# Editing a nanobody against the sigma factor RpoE

The starting design is a nanobody that rests against a largely helical surface of the RNA polymerase sigma factor RpoE from Planctomycetia. Every structure and outcome here comes from computation, with no affinity measured.

Target sequence: MTQFPETRESLIVQVKNPEDRAAWEQFVSIYRPVIFRTAVARGLQDADAQDLAQQVLLAVASAIGDWEKRDGATRFRHWLARVTRNAIVNALSRGPKDPAAGGSSVQQLLAQFQQTDPETESLIDWEYRRQLYQQAAKIVRSDVQPDTWRAFELTVIDGQSNRAAADQLGKSLGTIYTARCRIMQRLRDVIAELEASEA

Starting nanobody: EVQLVESGGGLVQPGGSLTLSCAASGFTSNPDAMAWYRQAPGKKRELVAGILHIGPTYYADSVKGRFTISRDNAKNSVYLQMNSLRAEDTAVYYCAAIRDFGDPPSFKGYWGQGTLVTVSS

Predicted starting complex, target first:
Amino acid sequence: MTQFPETRESLIVQVKNPEDRAAWEQFVSIYRPVIFRTAVARGLQDADAQDLAQQVLLAVASAIGDWEKRDGATRFRHWLARVTRNAIVNALSRGPKDPAAGGSSVQQLLAQFQQTDPETESLIDWEYRRQLYQQAAKIVRSDVQPDTWRAFELTVIDGQSNRAAADQLGKSLGTIYTARCRIMQRLRDVIAELEASEA
Amino acid sequence: EVQLVESGGGLVQPGGSLTLSCAASGFTSNPDAMAWYRQAPGKKRELVAGILHIGPTYYADSVKGRFTISRDNAKNSVYLQMNSLRAEDTAVYYCAAIRDFGDPPSFKGYWGQGTLVTVSS
């Protein structure tokens, strides 16, 4: 069996229920960093990127109940990229604060997409993949023996040779290599499971 | 002090090839991700390619099949092999190293100063 229950609905489906606070919190843990990092990459300063992420999340909360994956052709992240792009354009075009502009309304962020924005789509996809790696690392770290994880940390994260890690941990060189391969494969498997659980 | 140093830029004819290199130093541990961005005159900076230190890669559609990103974790270096270069690939290419996992997250990664690639006849 996989690490996840077979009957688990996708996170996107779960967050359609406005009373499912746990699903929303998990959604935010994944997508707030994605939106924030995308905004910073597009030129917003940290404070403005935080405000933008909040605006986009509010728009998602307002609209997600009506969002449907049509024929499997439109992924949620493409829709999210359009909402995020609208918020970025508004933030960059208005400067600090113009009370008459009033910031972006939910309706403005949800407006019909008029043109593709490959730059924002690319950034959302890249930042999402990075976020899944971080989530997977947390899961794998909790699932394996401390010394197995430590071998991966010393060699892959800290950049030590396999020999140096073997000496530090009191393990054979073969044990270090096996631990690295096992952690790398487990990370790929968990990322695939996380991706499969998204609608 | 963390430093990223790009090299390998230059003038090349259309259809030619270049290899960009980025050497990272001063990190206490390997970055989670490394990436190449580019900025053409008058244009916004755009993501070209990215690589996670566990191996998976990403490519912008405009460069798929022509560019290859690779990483040498032992040297803490990332490379961009650019083949079949076109005039629209002319840009300053920036290496970025990203080590950011937190709440709230910050995309204040580390950036090089850039290397110019010019593709012209």
């Amino acid at each position: 069996m996989t690490q996840f229950p077979e009957t688990r609905e996708s996170l996107i489906v779960q967050v359609k229920n406005p009373e499912d606070r746990a699903a929303w919190e998990q959604f935010v843990s994944i997508y707030r960093p994605v939106i924030f990092r995308t905004a910073v990459a597009r030129g917003l300063q940290d404070a403005d990127a935080q405000d933008l992420a909040q605006q986009v999340l509010l728009a998602v909360a307002s609209a997600i109940g009506d969002w449907e994956k049509r024929d499997g052709a439109t992924r949620f992240r493409h829709w999210l990229a359009r909402v995020t792009r609208n918020a970025i354009v508004n933030a960059l075009s208005r400067g600090p604060k113009d009370p008459a502009a009033g910031g972006s309304s939910v309706q403005q962020l949800l407006a019909q997409f008029q043109q593709t924005d490959p730059e924002t789509e690319s950034l959302i996809d890249w930042e999402y993949r990075r976020q899944l790696y971080q989530q997977a690392a947390k899961i794998v770290r909790s699932d394996v023996q401390p010394d197995t994880w430590r071998a991966f940390e010393l060699t892959v994260i800290d950049g030590q040779s396999n020999r140096a890690a073997a000496d530090q941990l009191g393990k054979s060189l073969g044990t270090i290599y096996t631990a690295r391969c096992r952690i790398m494969q487990r990370l790929r498997d968990v990322i695939a499971e996380l991706e499969a659980s998204e609608a | 002090e963390v430093q990223l140093v790009e090299s390998g830029g230059g003038l090349v004819q259309p259809g030619g090839s270049l290899t960009l290199s980025c050497a990272a130093s001063g990190f206490t541990s390997n970055p989670d991700a490394m990436a190449w961005y580019r900025q053409a005159p008058g244009k916004k900076r755009e993501l070209v390619a990215g690589i996670l230190h566990i191996g998976p890669t990403y490519y912008a559609d405009s460069v798929k099949g022509r560019f290859t990103i690779s990483r040498d974790n032992a040297k803490n270096s990332v490379y961009l092999q650019m083949n079949s270069l076109r005039a629209e690939d002319t840009a300053v290419y920036y290496c970025a190293a990203i080590r950011d996992f937190g709440d709230p997250p910050s995309f204040k990664g580390y950036w090089g100063q850039g290397t110019l690639v010019t593709v012209s006849s």

Numbering runs sequentially along each chain, without an antibody scheme. In the binder's CDR1, N30 touches target I157, and A33 lies against target W126 and R130. In CDR2, L52, H53 and I54 gather around target Y133, with I54 also reaching F152, M184 and L187, while Y58 meets target S122 and W126. In CDR3, I98 and F107 rest on target R130 and R37 respectively, and K108 forms a salt bridge with target D46. Framework residue L47 also leans on target W126.

Each mutant is compared with the current lead, initially this design.

## P to R at position 105

Changing P to R at position 105, in CDR3, is predicted to weaken binding. The proline only grazes target R37, and the mutant cannot be placed reliably. Bringing another positive charge near that arginine may be unfavorable.

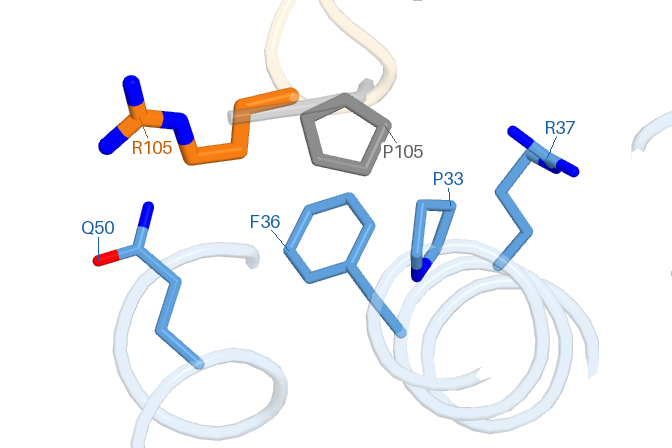
P to R at position 105, with the old side chain gray, the new one orange, and target P33, F36, R37 and Q50 blue. In every panel, a dashed line is a polar contact in that particular model; a bond that most other predictions lack is treated as absent in the text.

## D to N at position 100

The edit of D to N at position 100 is predicted to be deleterious. This CDR3 aspartate lies just within reach of target R37 and R130. The mutant's pose is uncertain, but asparagine keeps the shape while removing the charge, suggesting that attraction to those arginines matters.

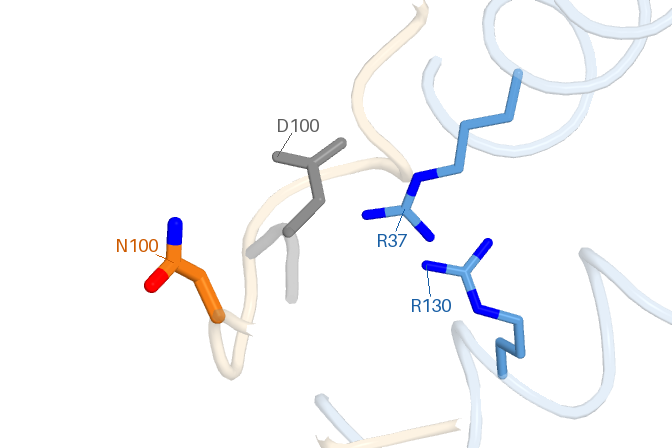
D to N at position 100, overlaid on the earlier pose beside target R37 and R130.

## L to K at position 52

With L to K at position 52, predicted binding is reduced. The CDR2 leucine nestles among target W126, R130 and Y133, whereas the mutant has no dependable placement. Burying a positive charge beside an arginine is probably costly.

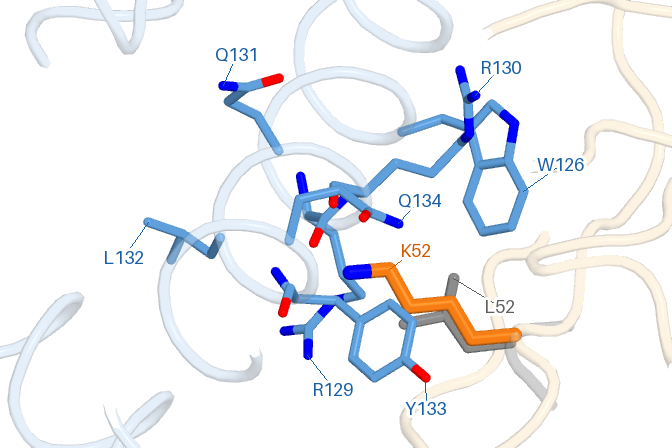
L to K at position 52, overlaid on the earlier pose near target W126, R129, R130 and Y133.

## D to Y at position 100

Changing D to Y at position 100 is predicted to destabilize the complex. No trustworthy pose emerges. Like asparagine, tyrosine removes the negative charge near target R37 and R130, which could explain both results.

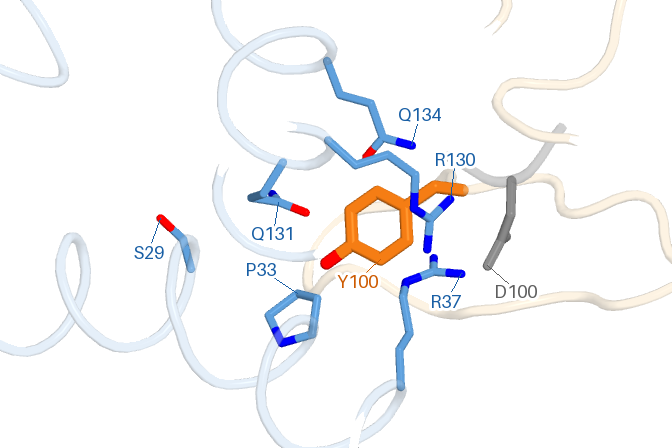
D to Y at position 100, near target P33, R37, R130 and Q134.

## F to E at position 107

The mutant with F to E at position 107 has reduced predicted binding. The CDR3 ring lies against target R37, and the glutamate's position is unresolved. An acid might seem a natural partner for arginine, but the ring's broad surface apparently matters more here.

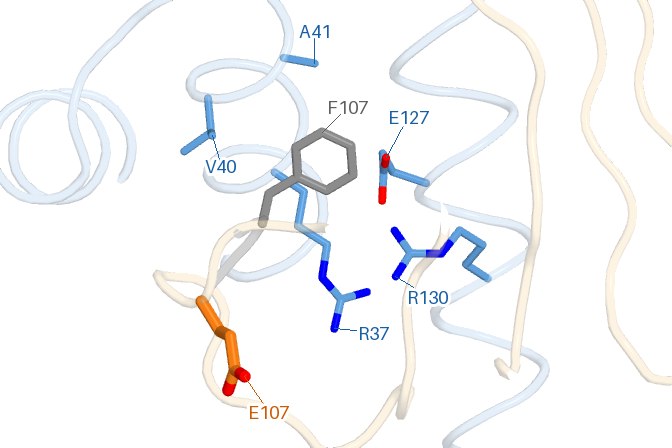
F to E at position 107, overlaid on the earlier pose near target R37, V40 and R130.

## N to D at position 30

Changing N to D at position 30 is predicted to be deleterious. The CDR1 asparagine contacts target I157, while the mutant lacks a reliable pose. A charged group may be poorly suited beside that nonpolar side chain.

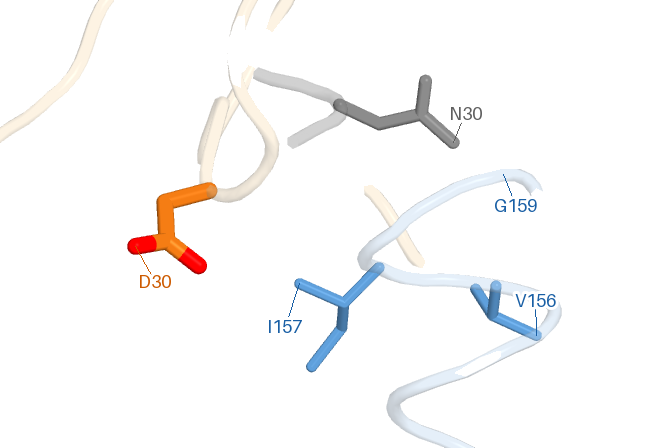
N to D at position 30, overlaid on the earlier pose beside target V156, I157 and G159.

## Y to E at position 58

The edit of Y to E at position 58 is predicted to weaken binding. This CDR2 tyrosine hydrogen-bonds to target S122 and rests against W126. The mutant's contacts are uncertain, but glutamate is unlikely to replace the aromatic packing. The starting design remains the current lead.

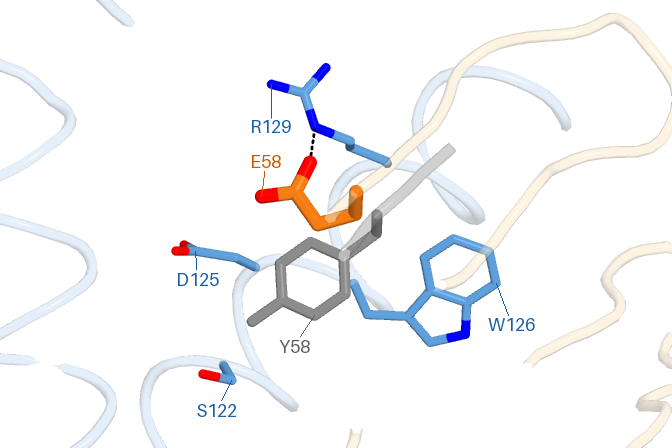
Y to E at position 58, with target S122, D125, W126 and R129.

## H to I at position 53

Changing H to I at position 53 is predicted to strengthen binding. The CDR2 histidine touches target Y133 and hydrogen-bonds to it. Isoleucine gives up the bond, keeps the contact and also reaches target V156 and I157. Covering this hydrophobic patch seems to outweigh the lost bond, and the mutant becomes the current lead.

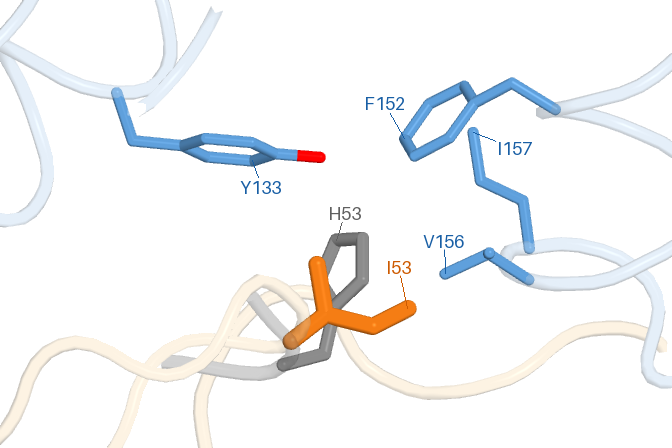
H to I at position 53, with target Y133, F152, V156 and I157.

## N to F at position 30

With N to F at position 30, predicted binding is reduced. In the current lead, the asparagine hydrogen-bonds to the backbone of target V156, and its own backbone pairs with that of target I157. The mutant cannot be positioned with confidence. Neither phenylalanine nor aspartate offers a side-chain hydrogen-bond donor, a plausible reason for both losses.

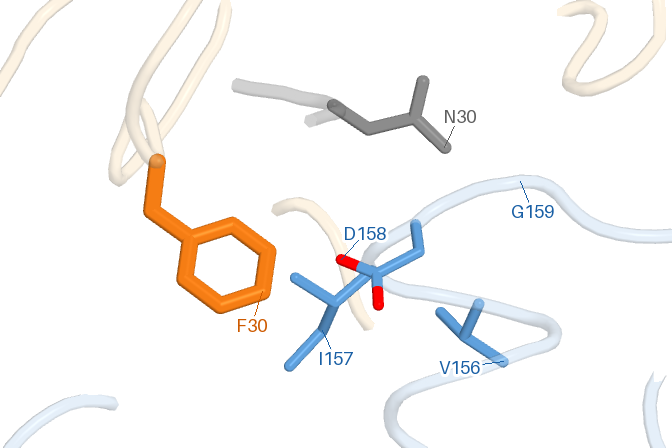
N to F at position 30, overlaid on the earlier pose beside target V156, I157, D158 and G159.

## A to F at position 33

The edit of A to F at position 33 is predicted to destabilize the complex severely. The small CDR1 alanine fits against target W126 and R130. No convincing pose is found for the mutant, perhaps because the ring crowds this spot.

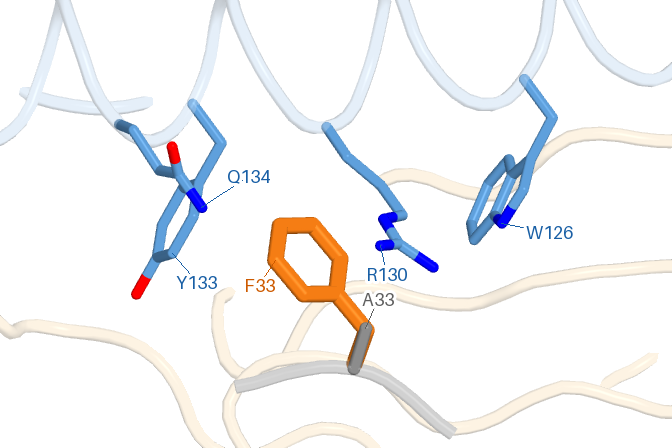
A to F at position 33, with target W126, R130, Y133 and Q134.

## P to Y at position 105

Changing P to Y at position 105 is predicted to stabilize the complex greatly. In the current lead, proline merely brushes target P33, whereas tyrosine spreads across target R32, P33, F36 and Q50. Binder P104 gains contact with target P33 and a backbone hydrogen bond to R37, and binder F107 reaches target V40, although binder D32 loses contact with target Y133.

An uncharged ring can probably cover this helical surface without the repulsion arginine would face. Y105 joins I53 in the current lead.

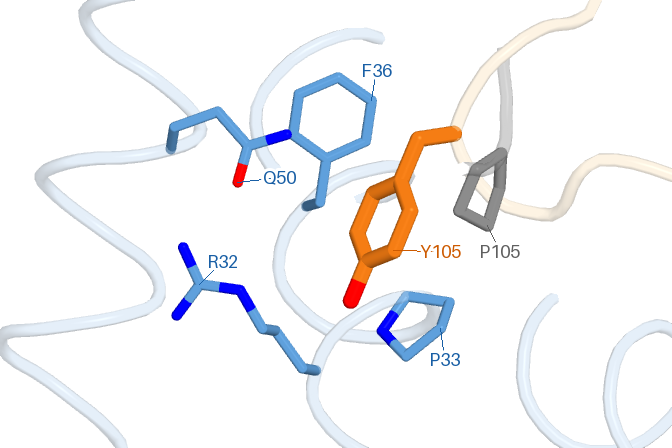
P to Y at position 105, with target R32, P33, F36 and Q50.

## L to T at position 52

With L to T at position 52, predicted binding is sharply reduced. Leucine spans target W126, R130 and Y133, but the shorter threonine reaches only W126. Together with the lysine mutant, this suggests a need for both reach and nonpolar character.

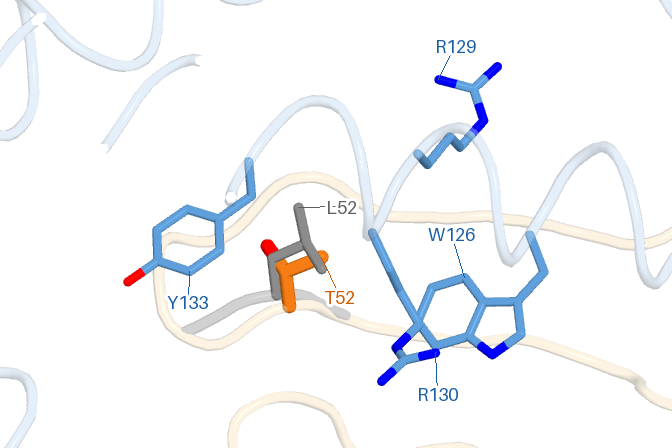
L to T at position 52, with target W126, R129, R130 and Y133.

## S to I at position 29

The edit of S to I at binder position 29 is predicted to be strongly deleterious. Serine sits against target I157, while isoleucine only skims I157 and D158. Binder N30 loses its hydrogen bond to target V156 and its backbone pairing with I157. New hydrogen bonds, from binder N30 and N73 to the target backbone at I157 and V156 respectively, apparently do not compensate. The branched side chain may unseat CDR1.

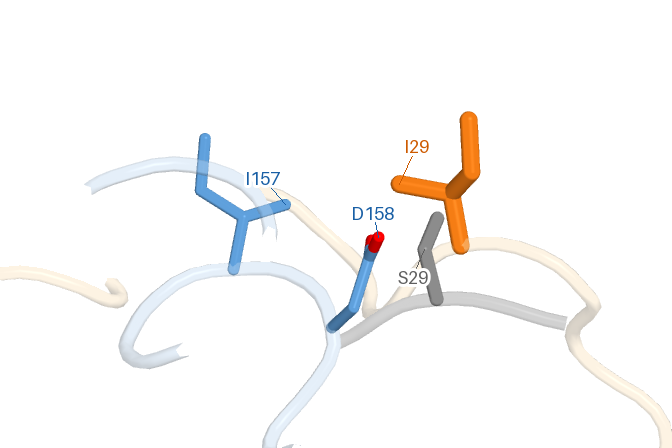
S to I at position 29, with target I157 and D158.

## A to F at position 33, alongside Y105

Changing A to F at position 33, now with binder Y105 present, is predicted to weaken binding greatly. The ring touches target W126 and R130, as alanine does. Binder I98 loses contact with target R130, and binder Y58 with target D125, while binder N30 gains a hydrogen bond to the target I157 backbone and binder D32 meets target Y133. The extra bulk seems to disturb neighboring packing, so alanine stays.

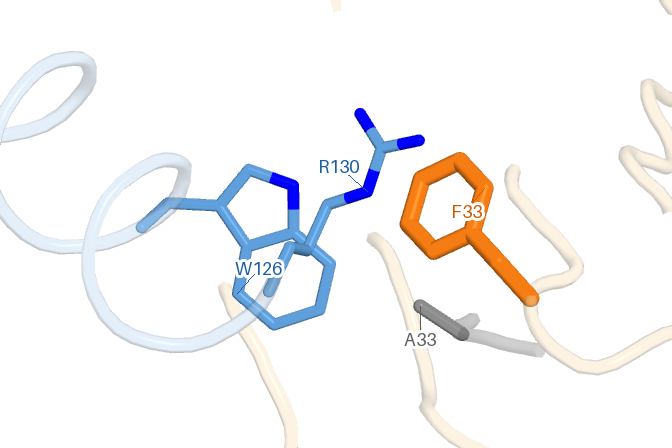
A to F at position 33, with target W126 and R130.

## P to L at position 56

The edit of P to L at position 56 is predicted to be beneficial. The CDR2 proline scarcely reaches target R188, whereas leucine lies against both R188 and I191. It likely adds hydrophobic contact with the isoleucine and the arginine's aliphatic stem. L56 is carried into the current lead.

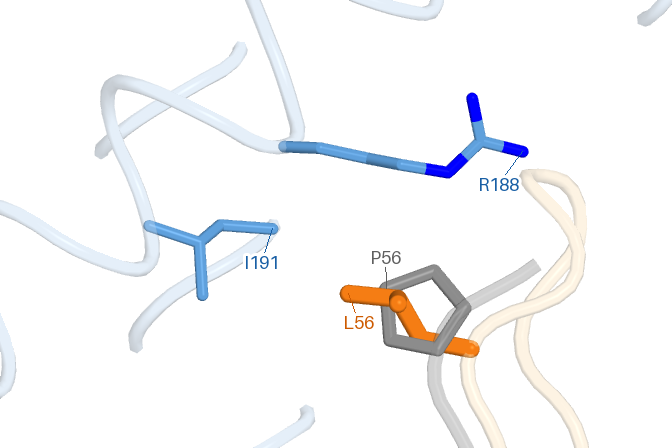
P to L at position 56, with target R188 and I191.

## T to E at position 57

With T to E at position 57, predicted binding is essentially unchanged. Either CDR2 side chain makes only glancing contact with target R129, and no salt bridge forms. Binder Y58 gains a hydrogen bond to the backbone of target S122 without evident benefit. The edit is not kept.

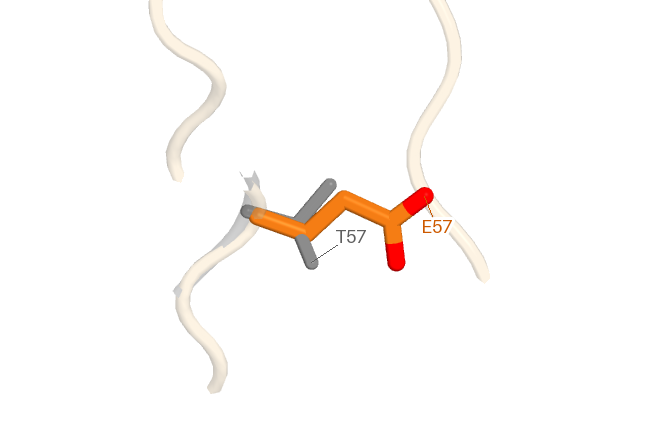
T to E at position 57, with no target residue close enough to be drawn.

## What this target wants from a binder

The best design overall combines H to I at position 53, P to L at position 56 and P to Y at position 105. Its predicted binding is much improved over the start, and its interface is modelled with confidence.

Final nanobody: EVQLVESGGGLVQPGGSLTLSCAASGFTSNPDAMAWYRQAPGKKRELVAGILIIGLTYYADSVKGRFTISRDNAKNSVYLQMNSLRAEDTAVYYCAAIRDFGDPYSFKGYWGQGTLVTVSS

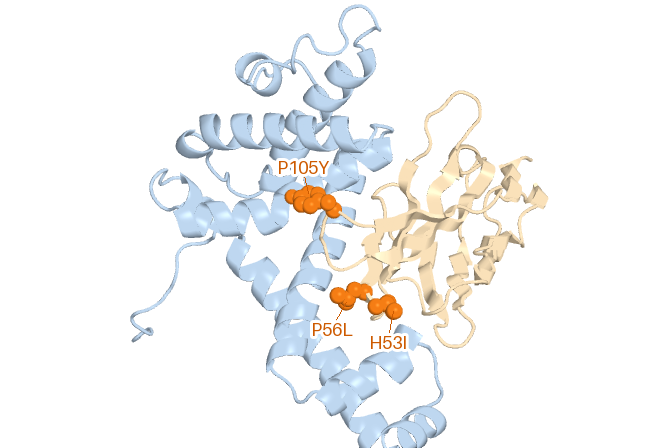
The whole final complex, with the target pale blue, the binder pale orange and side chains that differ from the start as orange spheres.

The predictions favor a hydrophobic CDR2, with L52 spanning target W126, R130 and Y133, I53 reaching target V156 and I157, and L56 covering target R188 and I191. Binder I54 also sits on nonpolar surface, though no mutant tests it. Aromatic side chains are favored at binder position 58, against target S122 and W126, and at 105 and 107, along the target helix from R32 to V40.

The favored polar residues have specific partners. Binder N30 hydrogen-bonds to the target backbone, and in the final model binder D100 forms salt bridges with target R37 and R130 and a hydrogen bond to Q134.

The predictions argue against adding bulk at binder positions 29 and 33, shortening L52, replacing N30 or neutralizing D100. They also disfavor the charged replacements tried at 52, 58, 105 and 107: even beside the target's arginines, these positions appear better served by uncharged side chains that pack closely.